Interviewer: The target is a histidine kinase from Bacteria, possibly one domain of it, and the binder is a nanobody, numbered straight along its chain. Structures and verdicts on binding alike come from computation; nothing here has been measured in a lab.

Target sequence: MPVAEICSRGVVIANPDNSLRTVAELMRVHHVGSVVVTRDDAGLCRPLGIITDRDIVLALVAKDVSPDAVSAGDVMSEPLETIDENDEVWTALERMRSRGVRRLPVLGARGELVGIVSADDLLELVAEELSSLARIIGREQRQEVSRRSN

Starting nanobody: QVQLVESGGGLVQAGGSLRLSCAASGRTSSILAMGWFRQAPGKERESVAAILFILRSTHYADSVKGRFTISRDNSKNTVYLQMNSLKPEDTAVYYCAADIPRRRETGEEPLYWGQGTQVTVSS

The two are predicted to dock like this:
Amino acid sequence: MPVAEICSRGVVIANPDNSLRTVAELMRVHHVGSVVVTRDDAGLCRPLGIITDRDIVLALVAKDVSPDAVSAGDVMSEPLETIDENDEVWTALERMRSRGVRRLPVLGARGELVGIVSADDLLELVAEELSSLARIIGREQRQEVSRRSN
Amino acid sequence: QVQLVESGGGLVQAGGSLRLSCAASGRTSSILAMGWFRQAPGKERESVAAILFILRSTHYADSVKGRFTISRDNSKNTVYLQMNSLKPEDTAVYYCAADIPRRRETGEEPLYWGQGTQVTVSS
Repeated sequence: MPVAEICSRGVVIANPDNSLRTVAELMRVHHVGSVVVTRDDAGLCRPLGIITDRDIVLALVAKDVSPDAVSAGDVMSEPLETIDENDEVWTALERMRSRGVRRLPVLGARGELVGIVSADDLLELVAEELSSLARIIGREQRQEVSRRSN
Repeated sequence: QVQLVESGGGLVQAGGSLRLSCAASGRTSSILAMGWFRQAPGKERESVAAILFILRSTHYADSVKGRFTISRDNSKNTVYLQMNSLKPEDTAVYYCAADIPRRRETGEEPLYWGQGTQVTVSS
């Protein structure tokens, strides 16, 4: 199963020059906990980094800094871990585990941002696969005398 | 819609080997797991083996562990059951099954099934 099958396509983005006030407003309006920082590169949207709501708390509230004084480029996570949309979901799972990241921006064939996949998306898919295992291997052995009415 | 076609069944002497194949067609990119079931005359259908496509793990009934091996080919649309050291009690119709949880629930039969292939193990 390629990552393209399960990734979210409506990615909330910001510029490196956007203030953390702007980034926080994007999170609030779009109901997201993270924003991908991007640049335009020859007409392609290229991801540079990610900012989380945790990053905002640590950068502003914990330090008592104005949200207008800090930019997305100052706070975003680097280096950015990404995944290709045609890579298998297994590769995304392994990369999240080995790199210690919970989200991967998804790249198209030219390195442009086309989506985002999260650890929660992958956990939901793994849970569905374990349910498939239960249907194929195990639950029928515990079944009682079940009868169809009629 | 997914269609499953089993092949490779037949008659074999006890201690012999067979390799069953299950070819999947249709909307196969969403398959999460495939497995083998068997049904002997007068008995309930029982699970034999399963393979998970994302976690890449295999699972076996205790009665076949160490004798049977489930595997998946490079195309990822065909699953095999290698059956070694066959016993007369392995005689059954073997069914391939696939699960595609992206479908909405449609009732009491959530799996896609093949038509079955006969395996007969003579003493």

Interviewer: The first mutant carries two swaps, leucine in place of Ile54 in CDR2 and tyrosine in place of Pro101 in CDR3. Rate the pair: helps, hurts, or neutral?

Designer: In the starting design, Ile54 packs against the target's Leu125 and Glu129, and its backbone hydrogen-bonds to Glu129. Pro101 only grazes the target's Glu128. The prediction is that the pair helps, by a plain margin, so this mutant becomes the current lead. Leu54 keeps its old contacts and adds Trp90, by packing and through a backbone hydrogen bond. Tyr101 now lies against Met1, Ile6, Leu125 and Glu128. A likely reason is that a large aromatic ring covers more of this mostly greasy patch than proline can, though the two swaps can't be credited separately.

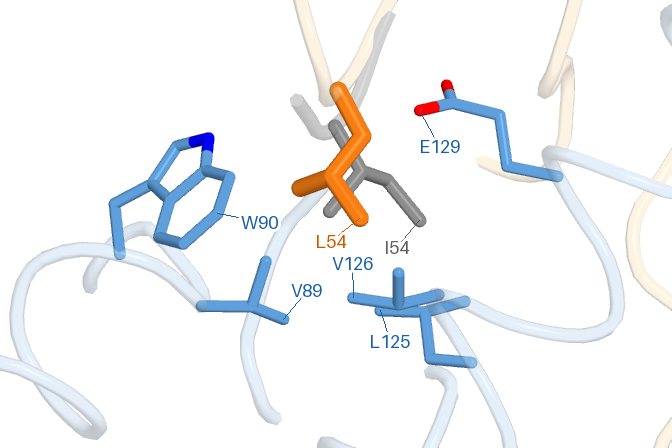
Leucine (orange) in place of Ile54 (gray), with the target's Val89, Trp90, Leu125, Val126 and Glu129 in blue. These views use one predicted model apiece and draw its polar contacts as dashes; only those that persist from model to model count as bonds in the text.

Interviewer: Next, asparagine in place of Ser29 in CDR1. Is it deleterious to binding of the target?

Designer: Ser29 sits against the target's Pro2 and Glu5 and hydrogen-bonds to Glu5. The swap is predicted to be neutral, and the current lead stays. Asn29 still packs on Pro2 and Glu5 but loses its own hydrogen bond, while the neighboring Ser30 picks one up with Glu5. One small polar side chain has replaced another, and the exchange of hydrogen bonds probably evens out.

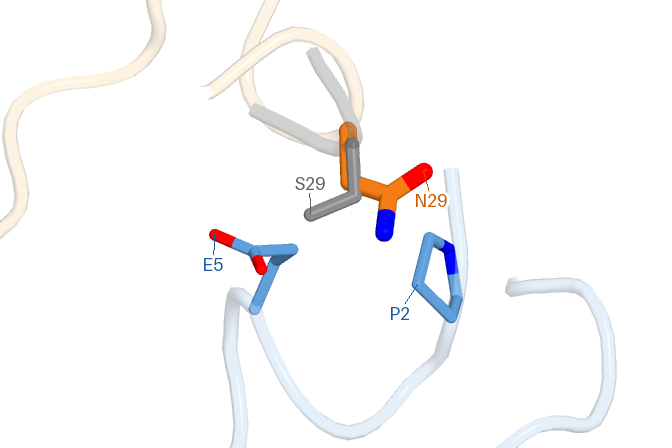
Asparagine in place of Ser29, beside the target's Pro2 and Glu5.

Interviewer: Keep asparagine in place of Ser29 and add histidine in place of Arg27, also in CDR1. Does this mutant have better predicted affinity than the current lead?

Designer: Arg27 forms a salt bridge with the target's Glu5, and Ser29 has the contacts just described. The answer is no: about equal affinity is predicted, and the lead is unchanged. His27 makes no steady contact with the target, and Asn29 packs on Pro2 and Glu5 without a hydrogen bond. The salt bridge at the rim therefore seems to contribute little, perhaps because water competes for exposed charges.

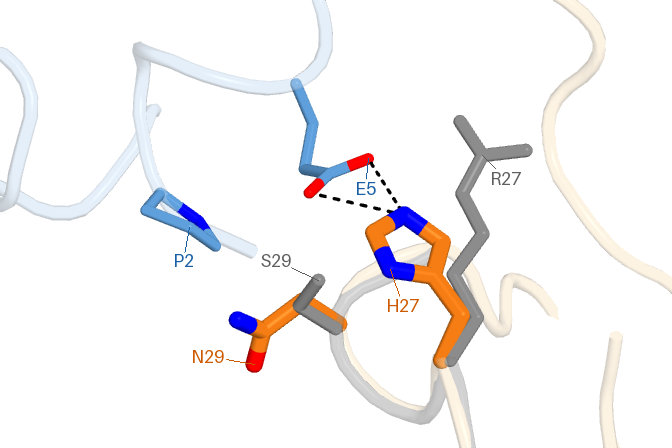
Histidine in place of Arg27 and asparagine in place of Ser29, near the target's Pro2 and Glu5.

Interviewer: Now tyrosine in place of Leu32 in CDR1, together with methionine in place of Arg103 in CDR3. Does that improve complementarity at the interface?

Designer: Leu32 packs on the target's Met1, Glu128 and Glu129. The side chain of Arg103 hydrogen-bonds to the backbone of Glu5, Ile6 and Cys7, and also packs on Ile6. No, binding is predicted to worsen, and by a large margin, so the lead holds. The model doesn't settle on a trustworthy arrangement for this mutant, so its new contacts can't be read. Tyrosine's extra bulk or the loss of arginine's polar contacts could be to blame, but nothing here separates them.

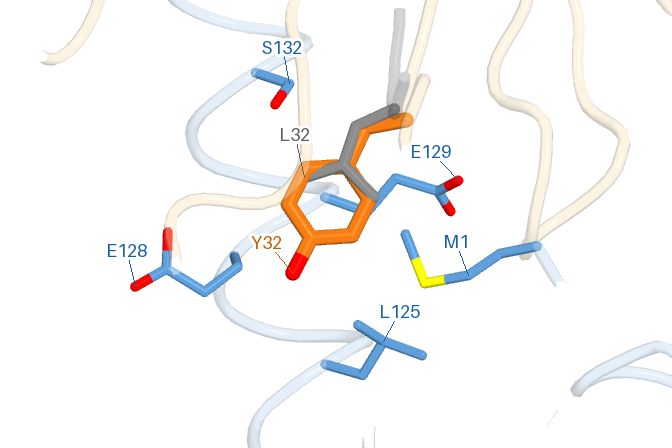
Tyrosine in place of Leu32, with the target's Met1, Leu125, Glu128, Glu129 and Ser132.

Interviewer: Lysine in place of Arg27, and aspartate in place of Glu108 in CDR3. Is this a gain-of-affinity mutant?

Designer: Arg27 holds the salt bridge with the target's Glu5, while Glu108 lies only loosely near Arg135 and Arg142. No, predicted affinity is unchanged, and the current lead remains. Lys27 merely brushes Glu5, and Asp108 is just within reach of Arg135. Both swaps preserve charge, and neither position had much to lose, which probably explains the flat result.

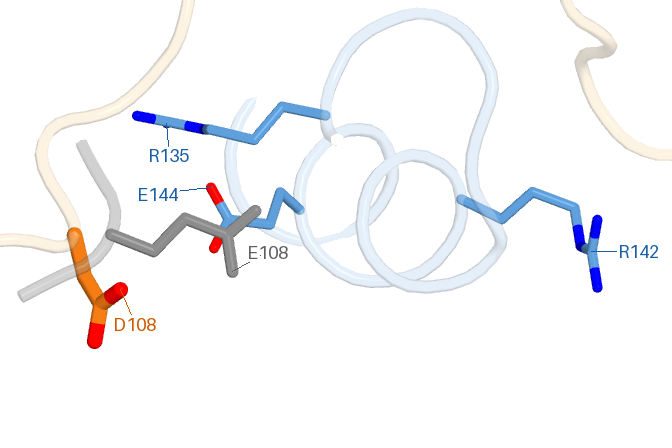
Aspartate in place of Glu108, near the target's Arg135, Arg142 and Glu144.

Interviewer: Alanine in place of Ser30 in CDR1, with isoleucine in place of Ser57 in CDR2. Helps, hurts, or neutral?

Designer: Ser30 has only marginal contact with the target's Met1 and Glu5, and Ser57 has no steady contact at all. The prediction is that the pair helps, plainly, and this mutant becomes the current lead. Yet Ala30 touches the same two residues just as lightly, and Ile57 still reaches nothing steadily. The contacts don't explain the gain, and the two swaps weren't separated.

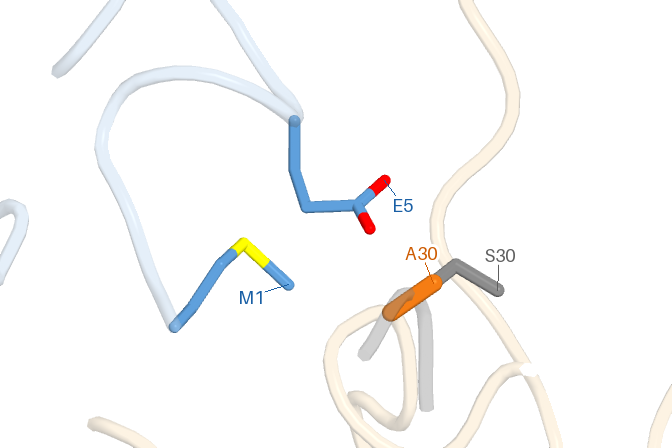
Alanine in place of Ser30, by the target's Met1 and Glu5.

Interviewer: Alanine in place of Leu52, in CDR2. Is that swap deleterious to binding?

Designer: Leu52 packs on the target's Glu129 and Leu133. No, it is predicted to be advantageous, by a plain margin, and the mutant is the new current lead. Ala52 still touches Glu129 and Leu133. Around it, Leu32 and Ala33 now pack on Ser132, and Ile57 reaches Leu133. The smaller side chain may let its neighbors settle closer to the helix.

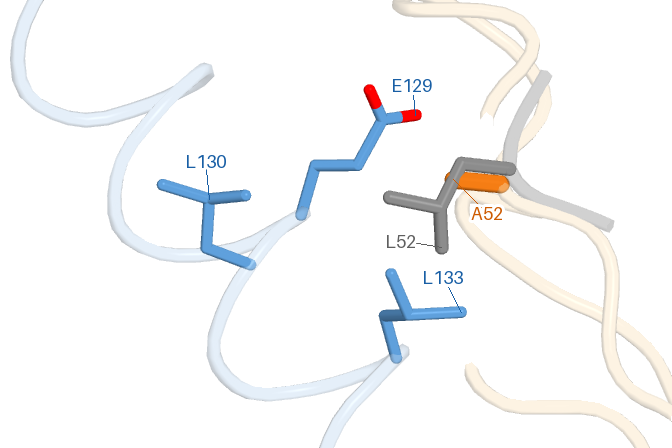
Alanine in place of Leu52, facing the target's Glu129, Leu130 and Leu133.

Interviewer: Glutamate in place of Gly107 in CDR3. Does it give better affinity than the current lead has?

Designer: Gly107 makes no steady contact with the target. No, about equal affinity is predicted, and the lead stays. Glu107 makes no steady contact either, so its added charge probably has nothing close enough to act on.

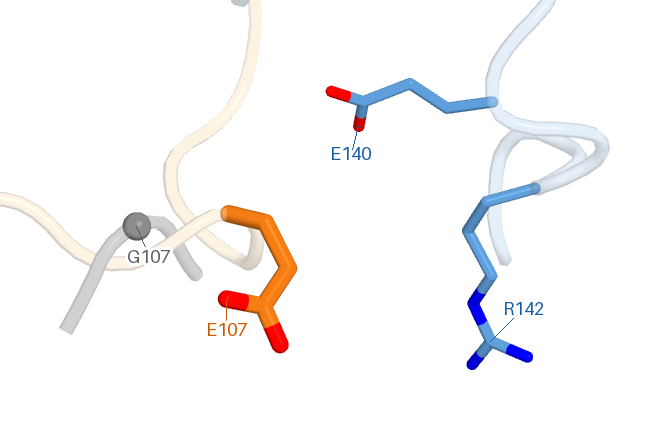
Glutamate in place of Gly107, with the target's Glu140 and Arg142.

Interviewer: Arginine in place of Leu111, also in CDR3. Does it improve complementarity?

Designer: Leu111 packs on the target's Arg135 and Ile136. No, binding is predicted to worsen, plainly, and the current lead is kept. Arg111 sits close to Arg135, positive beside positive, and the packing on Ile136 is gone. Leu32 and Ala33 also lose their contact with Ser132. Repulsion between like charges, along with the lost greasy contact, is the likely reason.

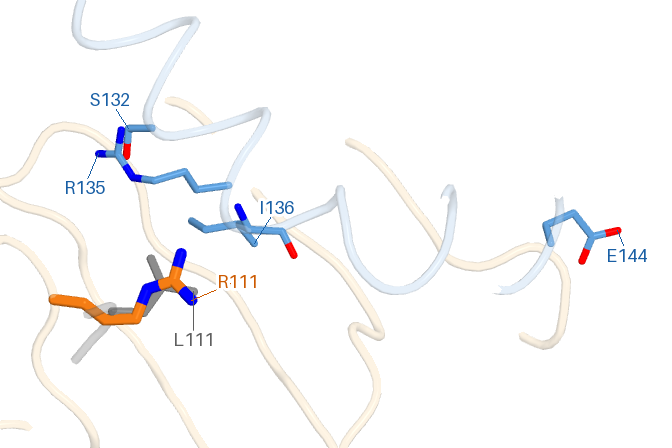
Arginine in place of Leu111, near the target's Ser132, Arg135, Ile136 and Glu144.

Interviewer: Serine in place of Leu32 and glutamine in place of Leu55, the latter in CDR2. Is this a gain-of-affinity mutant?

Designer: In the current lead, Leu32 packs on the target's Met1, Glu128, Glu129 and Ser132. Leu55 packs on Trp90, Glu129 and Leu130, and its backbone hydrogen-bonds to Glu129. No, the mutant is predicted to lose affinity, by a large margin, so the lead stands. Ser32 keeps only a hydrogen bond to Ser132. Gln55 packs on Val126, retains the backbone bond and adds a side-chain hydrogen bond to Glu129. The new polar contacts probably don't repay the loss of two greasy side chains, but the damage can't be divided between them.

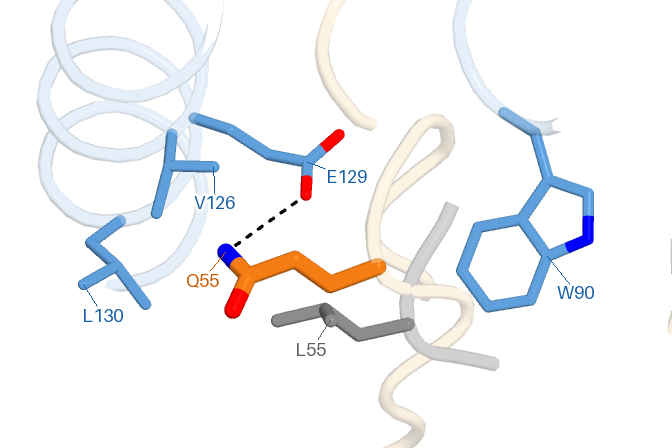
Glutamine in place of Leu55, among the target's Trp90, Val126, Glu129 and Leu130.

Interviewer: Aspartate in place of Leu32, with isoleucine in place of Ala98 in CDR3. Helps, hurts, or neutral?

Designer: Leu32 has the four contacts just listed, while Ala98 barely meets the target's Ile136. The prediction is that the pair hurts, badly, and the current lead is retained. Asp32 packs on Glu129 and hydrogen-bonds to Ser132 but no longer touches Met1 or Glu128. Ile98 has no steady contact. An acid placed beside the target's own glutamates is a likely cause, though Ile98 can't be cleared of blame.

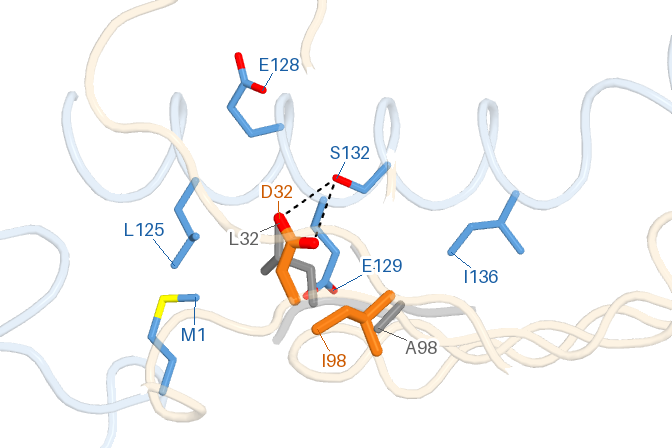
Aspartate in place of Leu32 and isoleucine in place of Ala98, with the target's Met1, Leu125, Glu128, Glu129, Ser132 and Ile136.

Interviewer: Arginine in place of Tyr101, in CDR3. Is it deleterious to binding?

Designer: Tyr101 packs on the target's Glu5, Ile6, Leu125 and Glu128. Yes, it is predicted to be deleterious, by a plain margin, and the lead is unchanged. That is despite a new salt bridge with Glu128, a side-chain hydrogen bond to the backbone of Glu5, and packing on Met1 and Ile6. What disappears is the contact with Leu125, along with Ser29's packing on Glu5 and Leu54's on Glu129. The charge pairing probably doesn't make up for the lost aromatic surface.

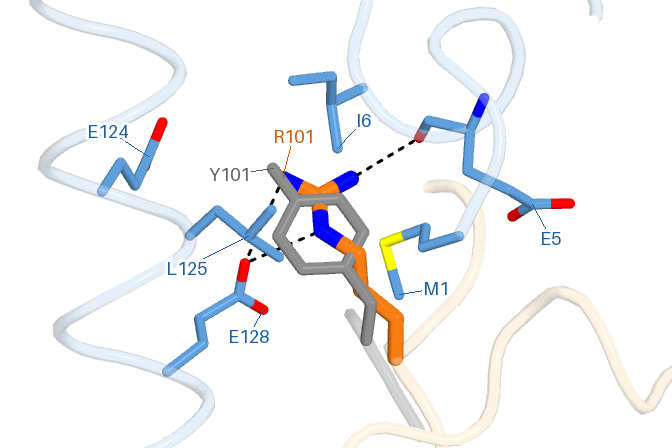
Arginine in place of Tyr101, with the target's Met1, Glu5, Ile6, Glu124, Leu125 and Glu128.

Interviewer: Serine in place of Ala33 in CDR1, and aspartate in place of Ala50 in CDR2. Better predicted affinity than the current lead?

Designer: Ala33 packs on the target's Ser132, and Ala50 on Ile136. No, much poorer affinity is predicted, and the lead remains. Ser33 scarcely meets Ser132. Asp50 still packs on Ile136, but the framework's Ser47 loses its contacts with Ile136 and Ile137. A charged acid against a greasy isoleucine is the likelier problem, although the swaps were only tried together.

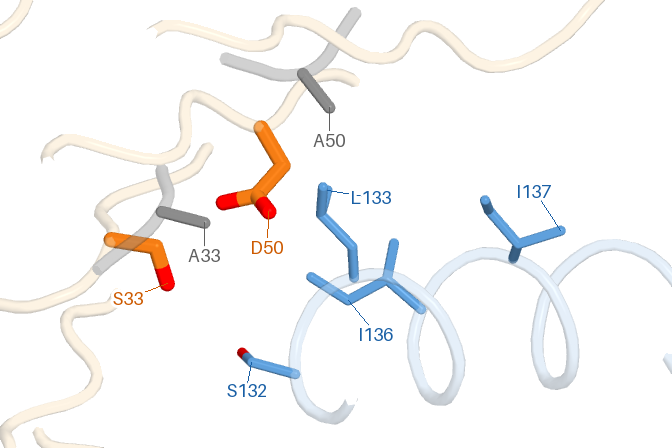
Serine in place of Ala33 and aspartate in place of Ala50, near the target's Ser132, Leu133, Ile136 and Ile137.

Interviewer: Valine in place of Ala30, plus histidine in place of Arg104 in CDR3. Does the interface improve?

Designer: Ala30 is only in glancing contact with the target's Met1 and Glu5, and Arg104 packs on Glu124. No, binding is predicted to be unchanged, and the current lead carries on. Val30 packs on Glu5, whereas His104 has no steady contact. Ser29 also lets go of Glu5, and Leu32 of Met1. Small gains and losses at the edge may simply cancel.

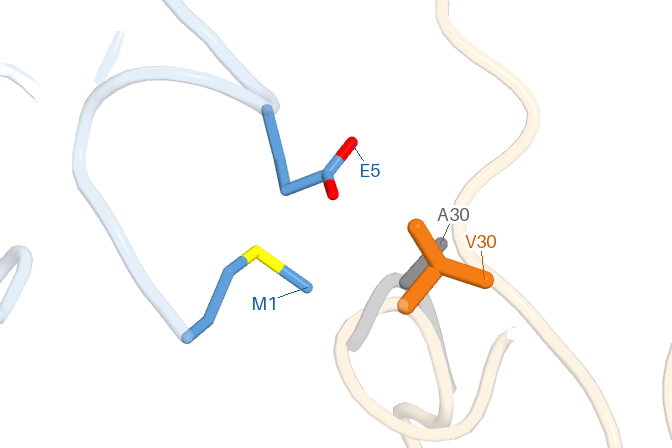
Valine in place of Ala30, beside the target's Met1 and Glu5.

Interviewer: Lysine in place of Arg103, in CDR3. Is it a gain-of-affinity swap?

Designer: In the current lead, Arg103 makes only slight contact with the target's Ile6 and Cys7. No, affinity is predicted to stay about the same, and so does the lead. The side chain of Lys103 hydrogen-bonds to the backbone of Cys7. The positive charge is kept, and one more polar contact at this spot doesn't seem to count for much.

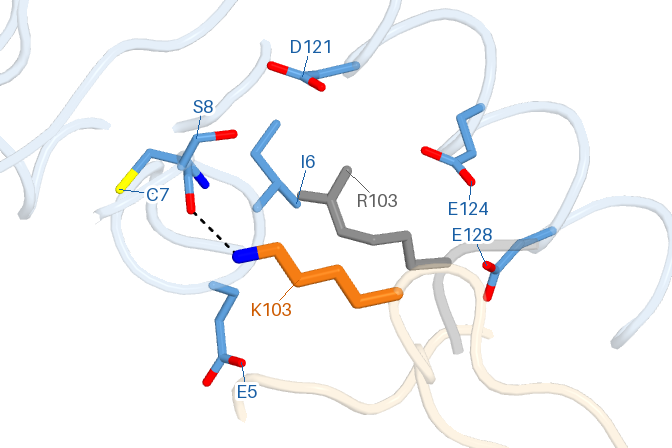
Lysine in place of Arg103, around the target's Glu5, Ile6, Cys7, Ser8, Asp121, Glu124 and Glu128.

Interviewer: Arginine in place of Tyr101 again, now with proline in place of Gly107. Helps, hurts, or neutral?

Designer: Tyr101 has the packing described before, on Glu5, Ile6, Leu125 and Glu128, and Gly107 touches nothing steadily. The prediction is that the mutant hurts, plainly, so the current lead is kept. Arg101 again pairs with Glu128 and bonds to the backbone of Glu5, and again misses Leu125. Pro107 makes no steady contact. Since arginine at 101 was predicted to hurt by itself, it probably accounts for much of this result too.

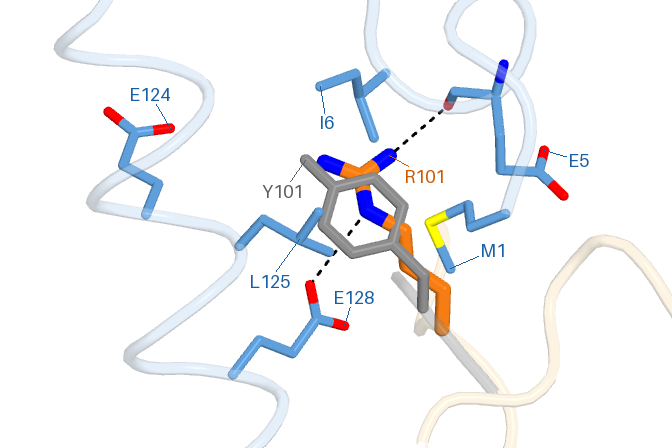
Arginine in place of Tyr101 in the mutant that also has proline at 107, with the target's Met1, Glu5, Ile6, Glu124, Leu125 and Glu128.

Interviewer: Which design stands as the overall best?

Designer: The mutant that gained alanine in place of Leu52. Relative to the start it carries Ala30, Ala52, Leu54, Ile57 and Tyr101, and it is predicted to bind far better than the starting design.

Final nanobody: QVQLVESGGGLVQAGGSLRLSCAASGRTSAILAMGWFRQAPGKERESVAAIAFLLRITHYADSVKGRFTISRDNSKNTVYLQMNSLKPEDTAVYYCAADIYRRRETGEEPLYWGQGTQVTVSS

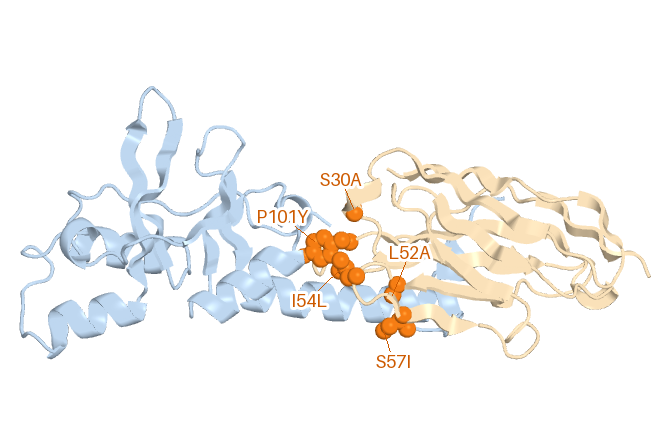
The whole final complex, target in pale blue and nanobody in pale orange, with the side chains that differ from the start as orange spheres.

Interviewer: So what does this target want from a binder?

Designer: The predictions favor a greasy, well-fitted center laid along the target's helix from Glu124 to Ile137, with Trp90 and the first few residues of the chain at its edges. Position 101 favors an aromatic: tyrosine arrived in a winning pair, and arginine there was predicted to hurt even alone, despite its salt bridge. Position 111 favors a greasy side chain on Ile136 and disfavors positive charge near Arg135.

Leucine looks best at 32, since tyrosine, serine and aspartate all came with large predicted losses, but each had a partner swap. Leucine at 55 and alanine at 50 carry the same caution. At 52, small is favored over large. Leucine at 54 reaches Trp90, though its share of the first gain is unknown, as are the shares of Ala30 and Ile57 in theirs.

Some contacts were never tested by a swap: Asp99, with its salt bridge to Arg135 and hydrogen bond to Ser132, and the backbone hydrogen bond from Phe53 to Glu129. Keeping them is the cautious choice.

The rim is more forgiving. Positions 27, 29 and 107 accepted the swaps tried without a clear predicted change, apart from proline at 107, which was only seen beside the harmful arginine. Position 103 accepted lysine, while methionine there was tried only in a mutant that failed badly. What the predictions advise against is putting charge into the greasy center, or counting on a new salt bridge or hydrogen bond to pay for lost packing.